The starting design was a 123-residue nanobody set against a helix and nearby strands of an Fe-S oxidoreductase from Microbacteriaceae. Binding was never measured, and all structures and outcomes described here were computed.

Target sequence: MQLGTRWAAGAEPPARLTPEFIAQLRAVEADLPPDEEGIAQWTLTWLDGRPVAELDTGVIVTLDHTGGVVVRHDDEDEFG

Starting nanobody: QVQLQESGGGLVQPGGSLRLSCAASGFTSKNTVLNWVRQAPGEGREWVSSILAGSGETYYADSVKGRFTIARDNVKNTLYLLMDSLKSDDTAVYYCARDVIRASAATTSETSWGQGTQVTVSS

The predicted pose of the binder on its target:
């Protein structure tokens, strides 16, 4: 079992993440309410060599098949 | 509805310089990422650079760091890519892209793309 690295939203993310990936994490953080900054926690895990960063709020930042960064929510879109 | 339009591409010799522009219609919020992405013939798209609309922080692919500069004119809502020390490997169609990133369960992120501008670096 590989355990993930955790850090607070707004804090410095793990050094192994690419700049492209980090830019998307920062954009998610910019949309958080001010009182959740520094409280919500990212958890980084690795799936088939791809980073998967999940925020306690349910937001997931990961890579698609082309290596592009995608942002989605743990729940599917409300419109199913 | 966001519209993106790139310009400034062309033919340049190795070691040369170009400035790409991307005109964005519409409003850009603090949770927006503005990106340059390129696609060489027969290859997938490659991320080049990003700038956060809120903080102004910039990010670069290792392949272009030190040679390219991303910038934004907040008054004109124009995104730029200043390209120096161009190499043949930089030959590609360059796209600007706008990501609106949301932290809510009800809405996913959205990406809007321009139509692309051709950059050709001939040896």
């Amino acid at each position: 079992m590989q355990l993930g690295t955790r850090w607070a939203a707004g804090a410095e993310p793990p050094a192994r993440l690419t700049p492209e990936f980090i830019a998307q994490l920062r954009a998610v953080e910019a949309d958080l309410p001010p009182d959740e900054e520094g409280i919500a926690q990212w958890t980084l895990t690795w799936l088939d060599g791809r980073p998967v960063a999940e925020l306690d709020t349910g937001v997931i930042v990961t890579l698609d098949h082309t290596g592009g960064v995608v942002v989605r929510h743990d729940d599917e879109d409300e419109f199913g | 509805q966001v519209q993106l339009q790139e310009s400034g591409g062309g033919l340049v010799q190795p070691g040369g310089s170009l400035r790409l522009s991307c005109a964005a219609s519409g409003f850009t919020s603090k949770n927006t990422v503005l990106n340059w992405v390129r696609q060489a013939p027969g290859e997938g798209r490659e991320w080049v650079s990003s700038i956060l609309a809120g903080s102004g922080e910039t990010y670069y692919a290792d392949s272009v760091k030190g040679r390219f500069t991303i910038a934004r004119d907040n008054v004109k809502n124009t995104l730029y890519l200043l390209m120096d020390s161009l190499k043949s490997d930089d030959t590609a169609v360059y796209y600007c892209a706008r990501d609106v990133i949301r932290a809510s369960a009800a809405t996913t992120s959205e990406t809007s793309w321009g139509q692309g501008t051709q950059v050709t670096v001939s040896s």

Residues are numbered sequentially along each chain, not by an antibody scheme. At one end of the helix, the nanobody's framework Trp47 lay against target Pro19 and Glu20. In CDR2, Tyr59 covered target Pro19, Ile22 and Ala23, and Leu52 met Arg26, while Asn31 in CDR1 rested on target Asp31. CDR3 supplied the rest: Asp99 hydrogen-bonded to target Gln24, Ile101 sat among Ala27, Val28 and Val71, Ala103 met Asp31 and Leu32, and Ala105 reached His73. Each mutant was compared with the parent, meaning the best design up to that point.

The first mutant combined A103N and S109W and ranked far worse. Binder Ala103 had made a backbone hydrogen bond to target Asp31, while Ser109 only grazed Val71. The mutant could not be placed reliably, so crowding by the tryptophan was only one possible explanation.

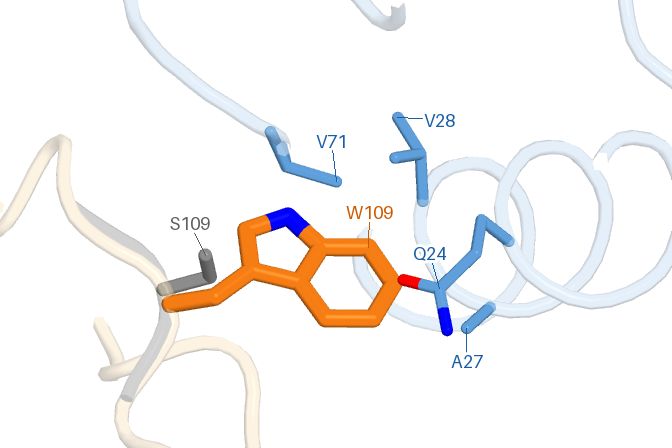
S109W is overlaid on the parent's pose near target Gln24, Ala27, Val28 and Val71, with the old side chain gray, the new one orange and target residues blue. These views use one predicted model apiece and draw its polar contacts as dashes; some don't hold up in repeat predictions, and the text doesn't count them.

For K30F with E57Q, the predicted effect was strongly negative. Binder Lys30 and Glu57 had only brushed target Ala30 and Arg26, respectively, yet no dependable pose remained. Both mutations removed a charge, but such light contacts did not explain the loss.

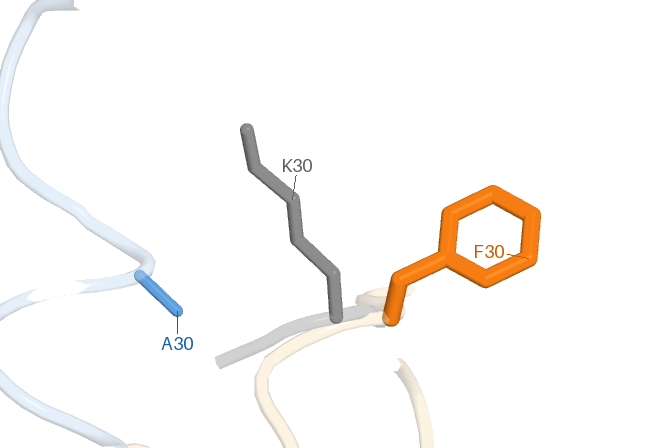
K30F is superimposed on the parent's pose beside target Ala30.

Pairing N31R with S50N gave much lower predicted affinity. Binder Asn31 had rested on target Asp31, and Ser50 had lain just within reach of Ala23. Arginine might seem a natural partner for aspartate, but the mutant had no reliable placement. Either of the larger side chains may have been hard to fit against the helix.

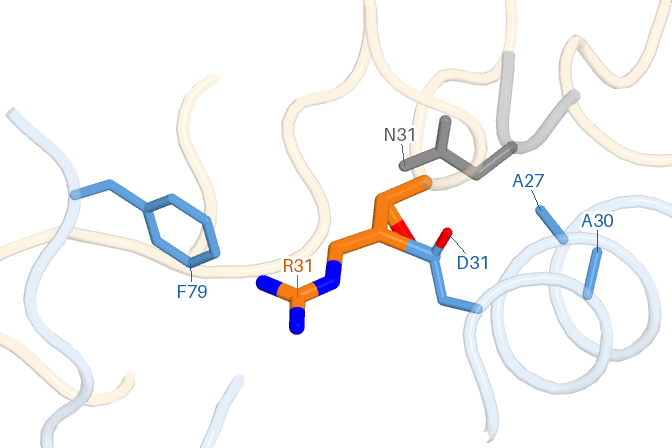
N31R is shown with target Ala27, Ala30, Asp31 and Phe79.

The mutant carrying D99Q and A103R ranked about level with the parent and was not kept. Binder Gln99 preserved the hydrogen bond to target Gln24, suggesting that this contact did not need a charge. Arg103 lay against target Asp31 and Pro33, but gave up alanine's backbone hydrogen bond and its contact with Leu32.

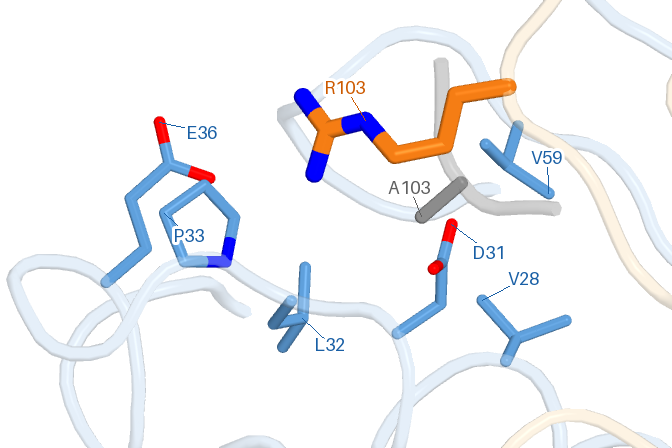
A103R appears among target Val28, Asp31, Leu32 and Pro33.

Y59W, made alone, was computed to be highly unfavorable. The binder's tyrosine had fitted against target Pro19, Ile22 and Ala23, and with tryptophan the nanobody's position became uncertain. Aromatic character was evidently not enough, perhaps because the larger double ring could not occupy the same patch.

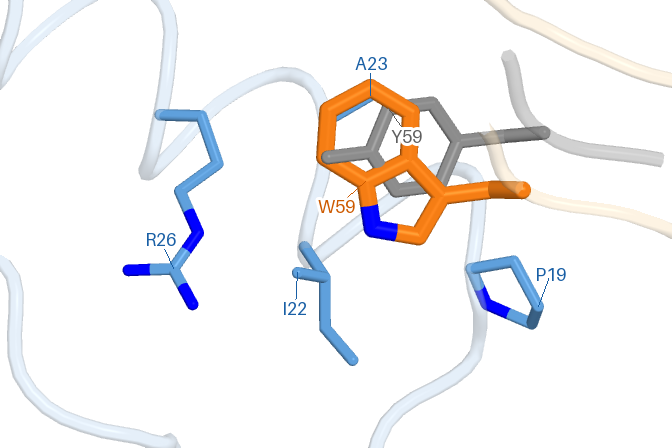
Y59W is drawn with target Pro19, Ile22, Ala23 and Arg26.

Together, L52N and R102K were expected to reduce affinity sharply. Binder Leu52 had leaned on target Arg26, while Arg102 made glancing contact with Asp31, Val59 and Val71. No convincing complex emerged. Losing leucine's nonpolar surface was a plausible cause, though it could not be separated from the lysine's effect.

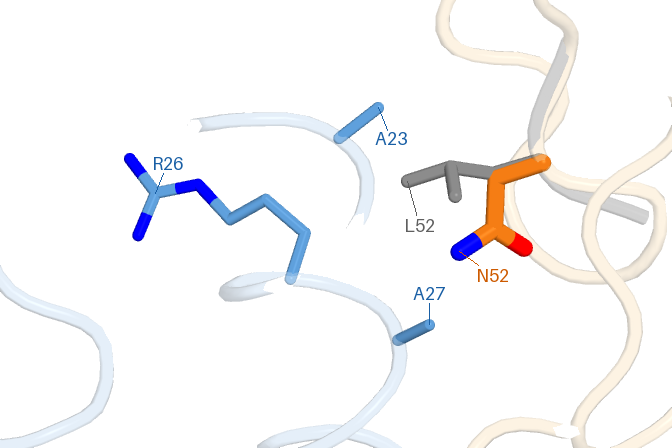
L52N is placed on the parent's pose near target Ala23, Arg26 and Ala27.

E57M plus T108M ranked far below the parent. Binder Glu57 had been at the edge of target Arg26, Thr108 had no consistent partner, and the mutant lacked a trustworthy pose. Both mutants that replaced Glu57 fared badly, hinting at a useful attraction to the arginine, but each carried a second mutation.

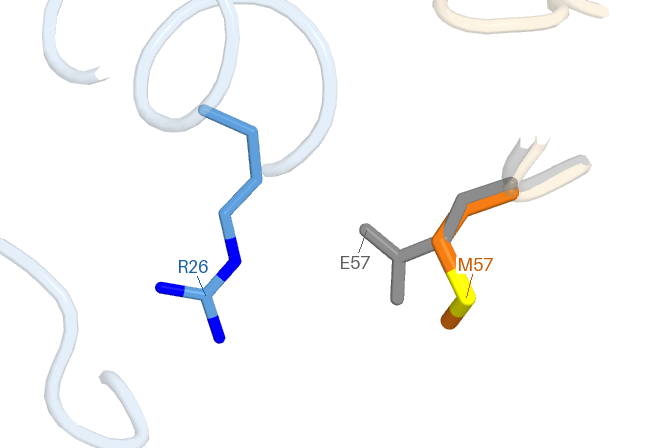
E57M is overlaid on the parent's pose next to target Arg26.

A103I with A105H left predicted affinity essentially unchanged, and the parent stayed. Binder Ile103 kept the backbone hydrogen bond to target Asp31 and met Val28 and Val59 in place of Leu32. His105 only skimmed target His73 and Glu78, whereas alanine had sat against His73. A gain at one position may have offset a loss at the other.

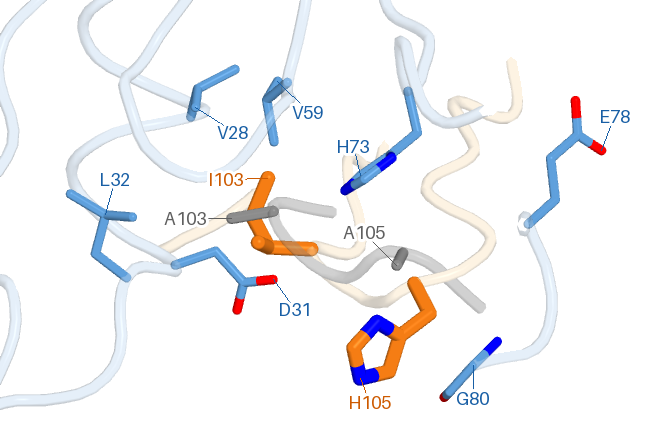
A103I and A105H are shown with target Val28, Asp31, Leu32, Val59, His73 and Glu78.

The predicted effect of S50D with Y59R was severely negative. The pair put a charge close to target Ala23 and removed the binder ring that had covered Pro19, Ile22 and Ala23. No reliable pose was found, consistent with a largely nonpolar patch being a poor home for charged groups.

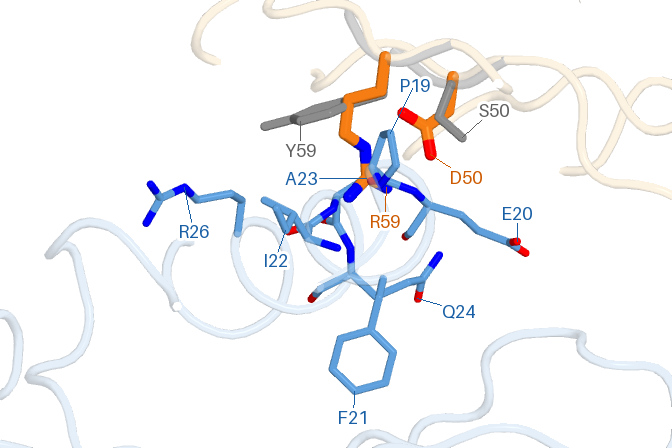
Y59R and S50D are laid onto the parent's pose along target Pro19 through Gln24 and Arg26.

The single mutation I101A ranked better and was carried forward. Binder Ala101 still met target Ala27 and Val28 but no longer reached Val71. Elsewhere, binder Asn31 gained contact with target Ala30, and Ala103 added a backbone hydrogen bond to target Thr57. The smaller side chain probably let the surrounding loops settle more closely.

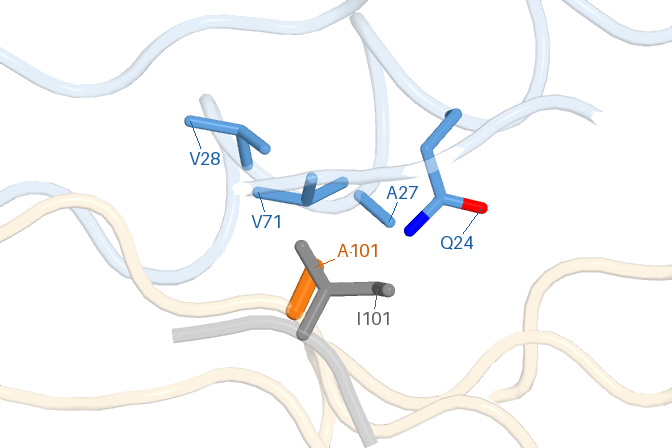
I101A is drawn among target Gln24, Ala27, Val28 and Val71.

On this new parent, A103R with S104T was computed to be unfavorable. Binder Arg103 hydrogen-bonded with target Asp31 and His73 and reached Pro33, but lost alanine's contacts with Val28, Leu32 and Thr57. Position 104 shifted its faint contact from target Thr57 and Val59 to His73. Binder Lys30 gained a hydrogen bond to the backbone of target Ala30 and Ala105 met Glu76, while Asn31 left Ala30. The loop seemed to have rearranged into a poorer fit.

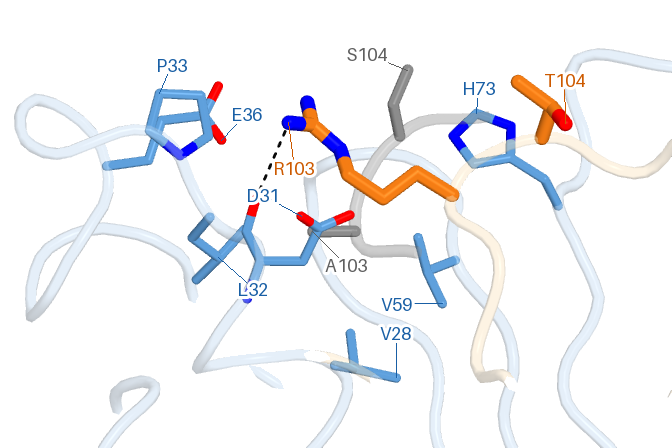
A103R and S104T appear with target Val28, Asp31, Leu32, Pro33, Val59 and His73.

K30L made no appreciable difference to the ranking and was set aside. Binder Lys30 lay against target Ala30 in this parent, whereas leucine hardly reached it, and Ala105 lost a backbone hydrogen bond to target His73. The lysine's charge thus appeared dispensable here.

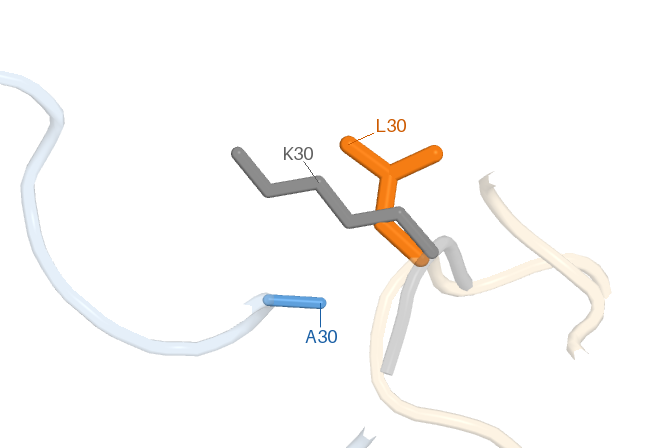
K30L is shown beside target Ala30.

With A105V and T108Y, predicted affinity was higher, and this mutant became the parent. Binder Ala105 had offered a backbone hydrogen bond to target His73, while valine lay against both Gly58 and His73. Tyr108 also rested on His73, which threonine had scarcely reached. Fuller coverage of the strand surface likely helped, though neither mutation was tested alone.

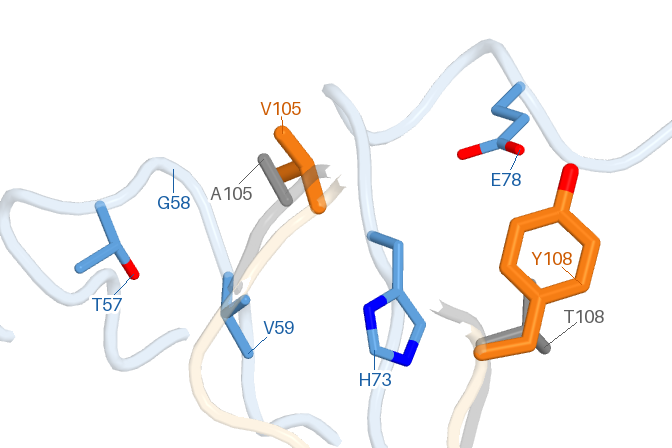
A105V and T108Y are drawn with target Thr57, Gly58, Val59, His73 and Glu78.

Introducing L52E and V105D was expected to reduce affinity greatly. Binder Leu52 had covered target Arg26 and Ala27, and Val105 had covered Gly58 and His73. The mutant found no dependable position despite the possible pairing of glutamate with arginine. Carboxylates are costly to strip of water, which may have counted against either site.

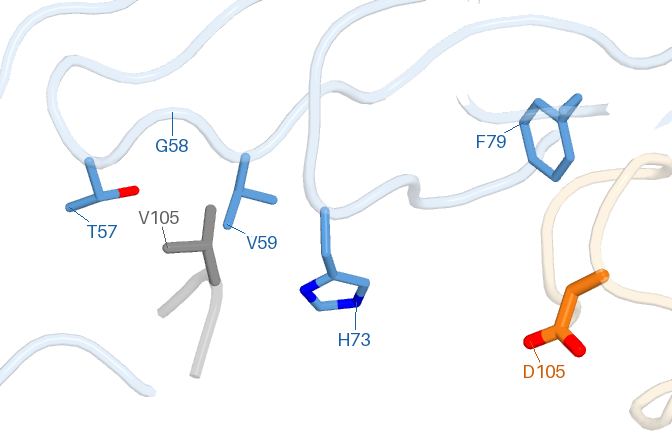
V105D is superimposed on the parent's pose near target Thr57, Gly58, Val59 and His73.

D99Q with T107Y had a positive predicted effect, and both mutations were kept. Binder Gln99 held the hydrogen bond to target Gln24 and added one to the backbone of Val69, plausibly through its longer reach. Tyr107 made a backbone hydrogen bond to target His73, which Thr107 had only brushed, and binder Arg102 settled against Asp31. Since D99Q had earlier been part of a neutral pair, the credit could not be assigned to it alone.

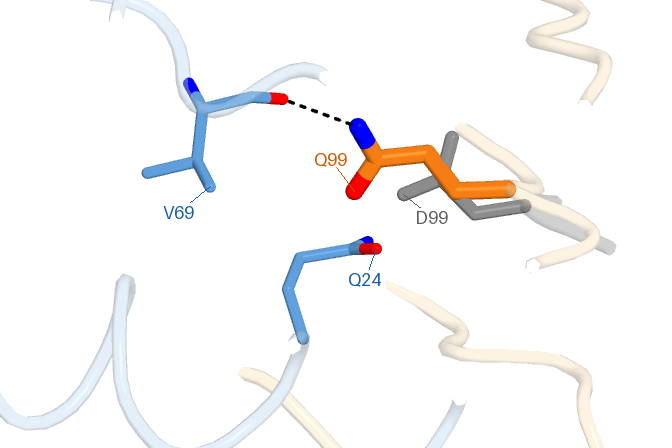
D99Q is shown with target Gln24 and Val69.

The combination of R102T and V105G ranked worse than that parent. Binder Thr102 lost arginine's salt bridge to target Asp31 and made only faint contacts. Gly105 kept a backbone hydrogen bond to target His73 but lost valine's packing against Gly58, Val59 and His73, and binder Tyr108 also came away from His73. Either mutation could have accounted for the decline.

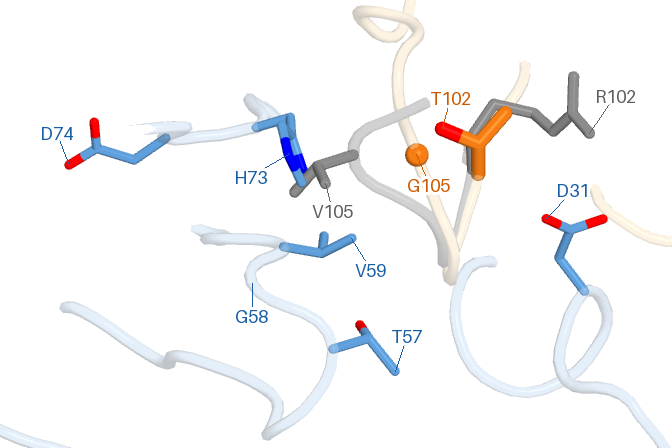
R102T and V105G appear with target Asp31, Gly58, Val59 and His73.

Predicted affinity was lower with K30G and N31G. Binder Lys30 and Asn31 had both rested on target Ala30, with Asn31 also on Asp31, whereas the glycines only skimmed the helix. The tolerance of K30L pointed toward the loss of Asn31 or added loop flexibility, though neither was isolated.

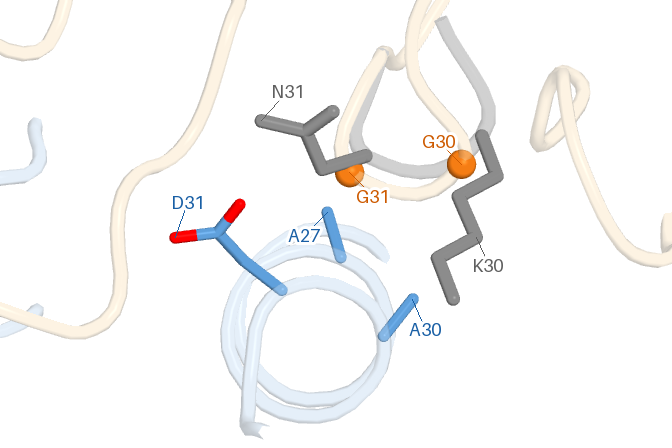
N31G and K30G are drawn near target Ala27, Ala30 and Asp31.

The best design overall carried D99Q, I101A, A105V, T107Y and T108Y, all in CDR3. It ranked far better than the start, and its interface was predicted with moderate confidence.

Final nanobody: QVQLQESGGGLVQPGGSLRLSCAASGFTSKNTVLNWVRQAPGEGREWVSSILAGSGETYYADSVKGRFTIARDNVKNTLYLLMDSLKSDDTAVYYCARQVARASVAYYSETSWGQGTQVTVSS

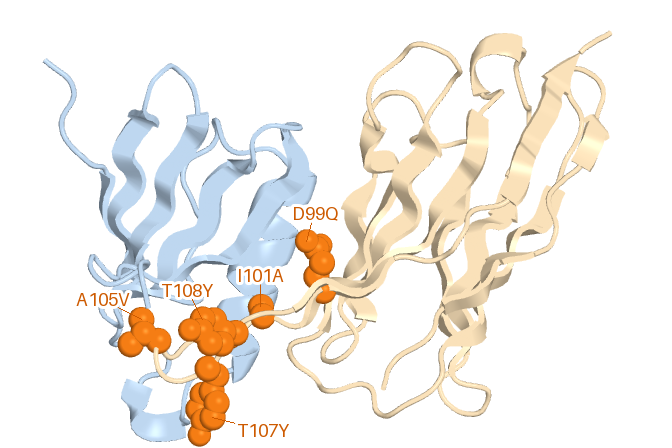
The whole final complex is shown with the target pale blue, the binder pale orange and the side chains that differ from the start as orange spheres.

Taken together, the predictions favored a binder that held the target helix from Pro19 to Asp31 while spreading CDR3 over the neighboring strands. Along the helix, the preferred design used binder Trp47 and Tyr59 as aromatic cover near target Pro19, nonpolar Val33 and Leu52 around Ala23, and Asn31 and a positively charged Arg102 at Asp31. Alanine was favored over isoleucine at binder position 101. Ala103 made backbone hydrogen bonds to target Asp31 and Thr57, although larger residues there were tolerated in pairs before I101A. Binder Gln99 linked target Gln24 to Val69, while a compact nonpolar Val105, the backbone bond at Tyr107 and aromatic Tyr108 gathered around His73.

The clearest single change that the predictions disfavored was tryptophan at binder position 59. Paired mutations also argued, with less certainty about each position, against polar or acidic replacements for Leu52, larger or charged residues at 50, arginine at 59, tryptophan at 109, losing Asn31, Glu57 or Arg102, and glycine or aspartate at 105.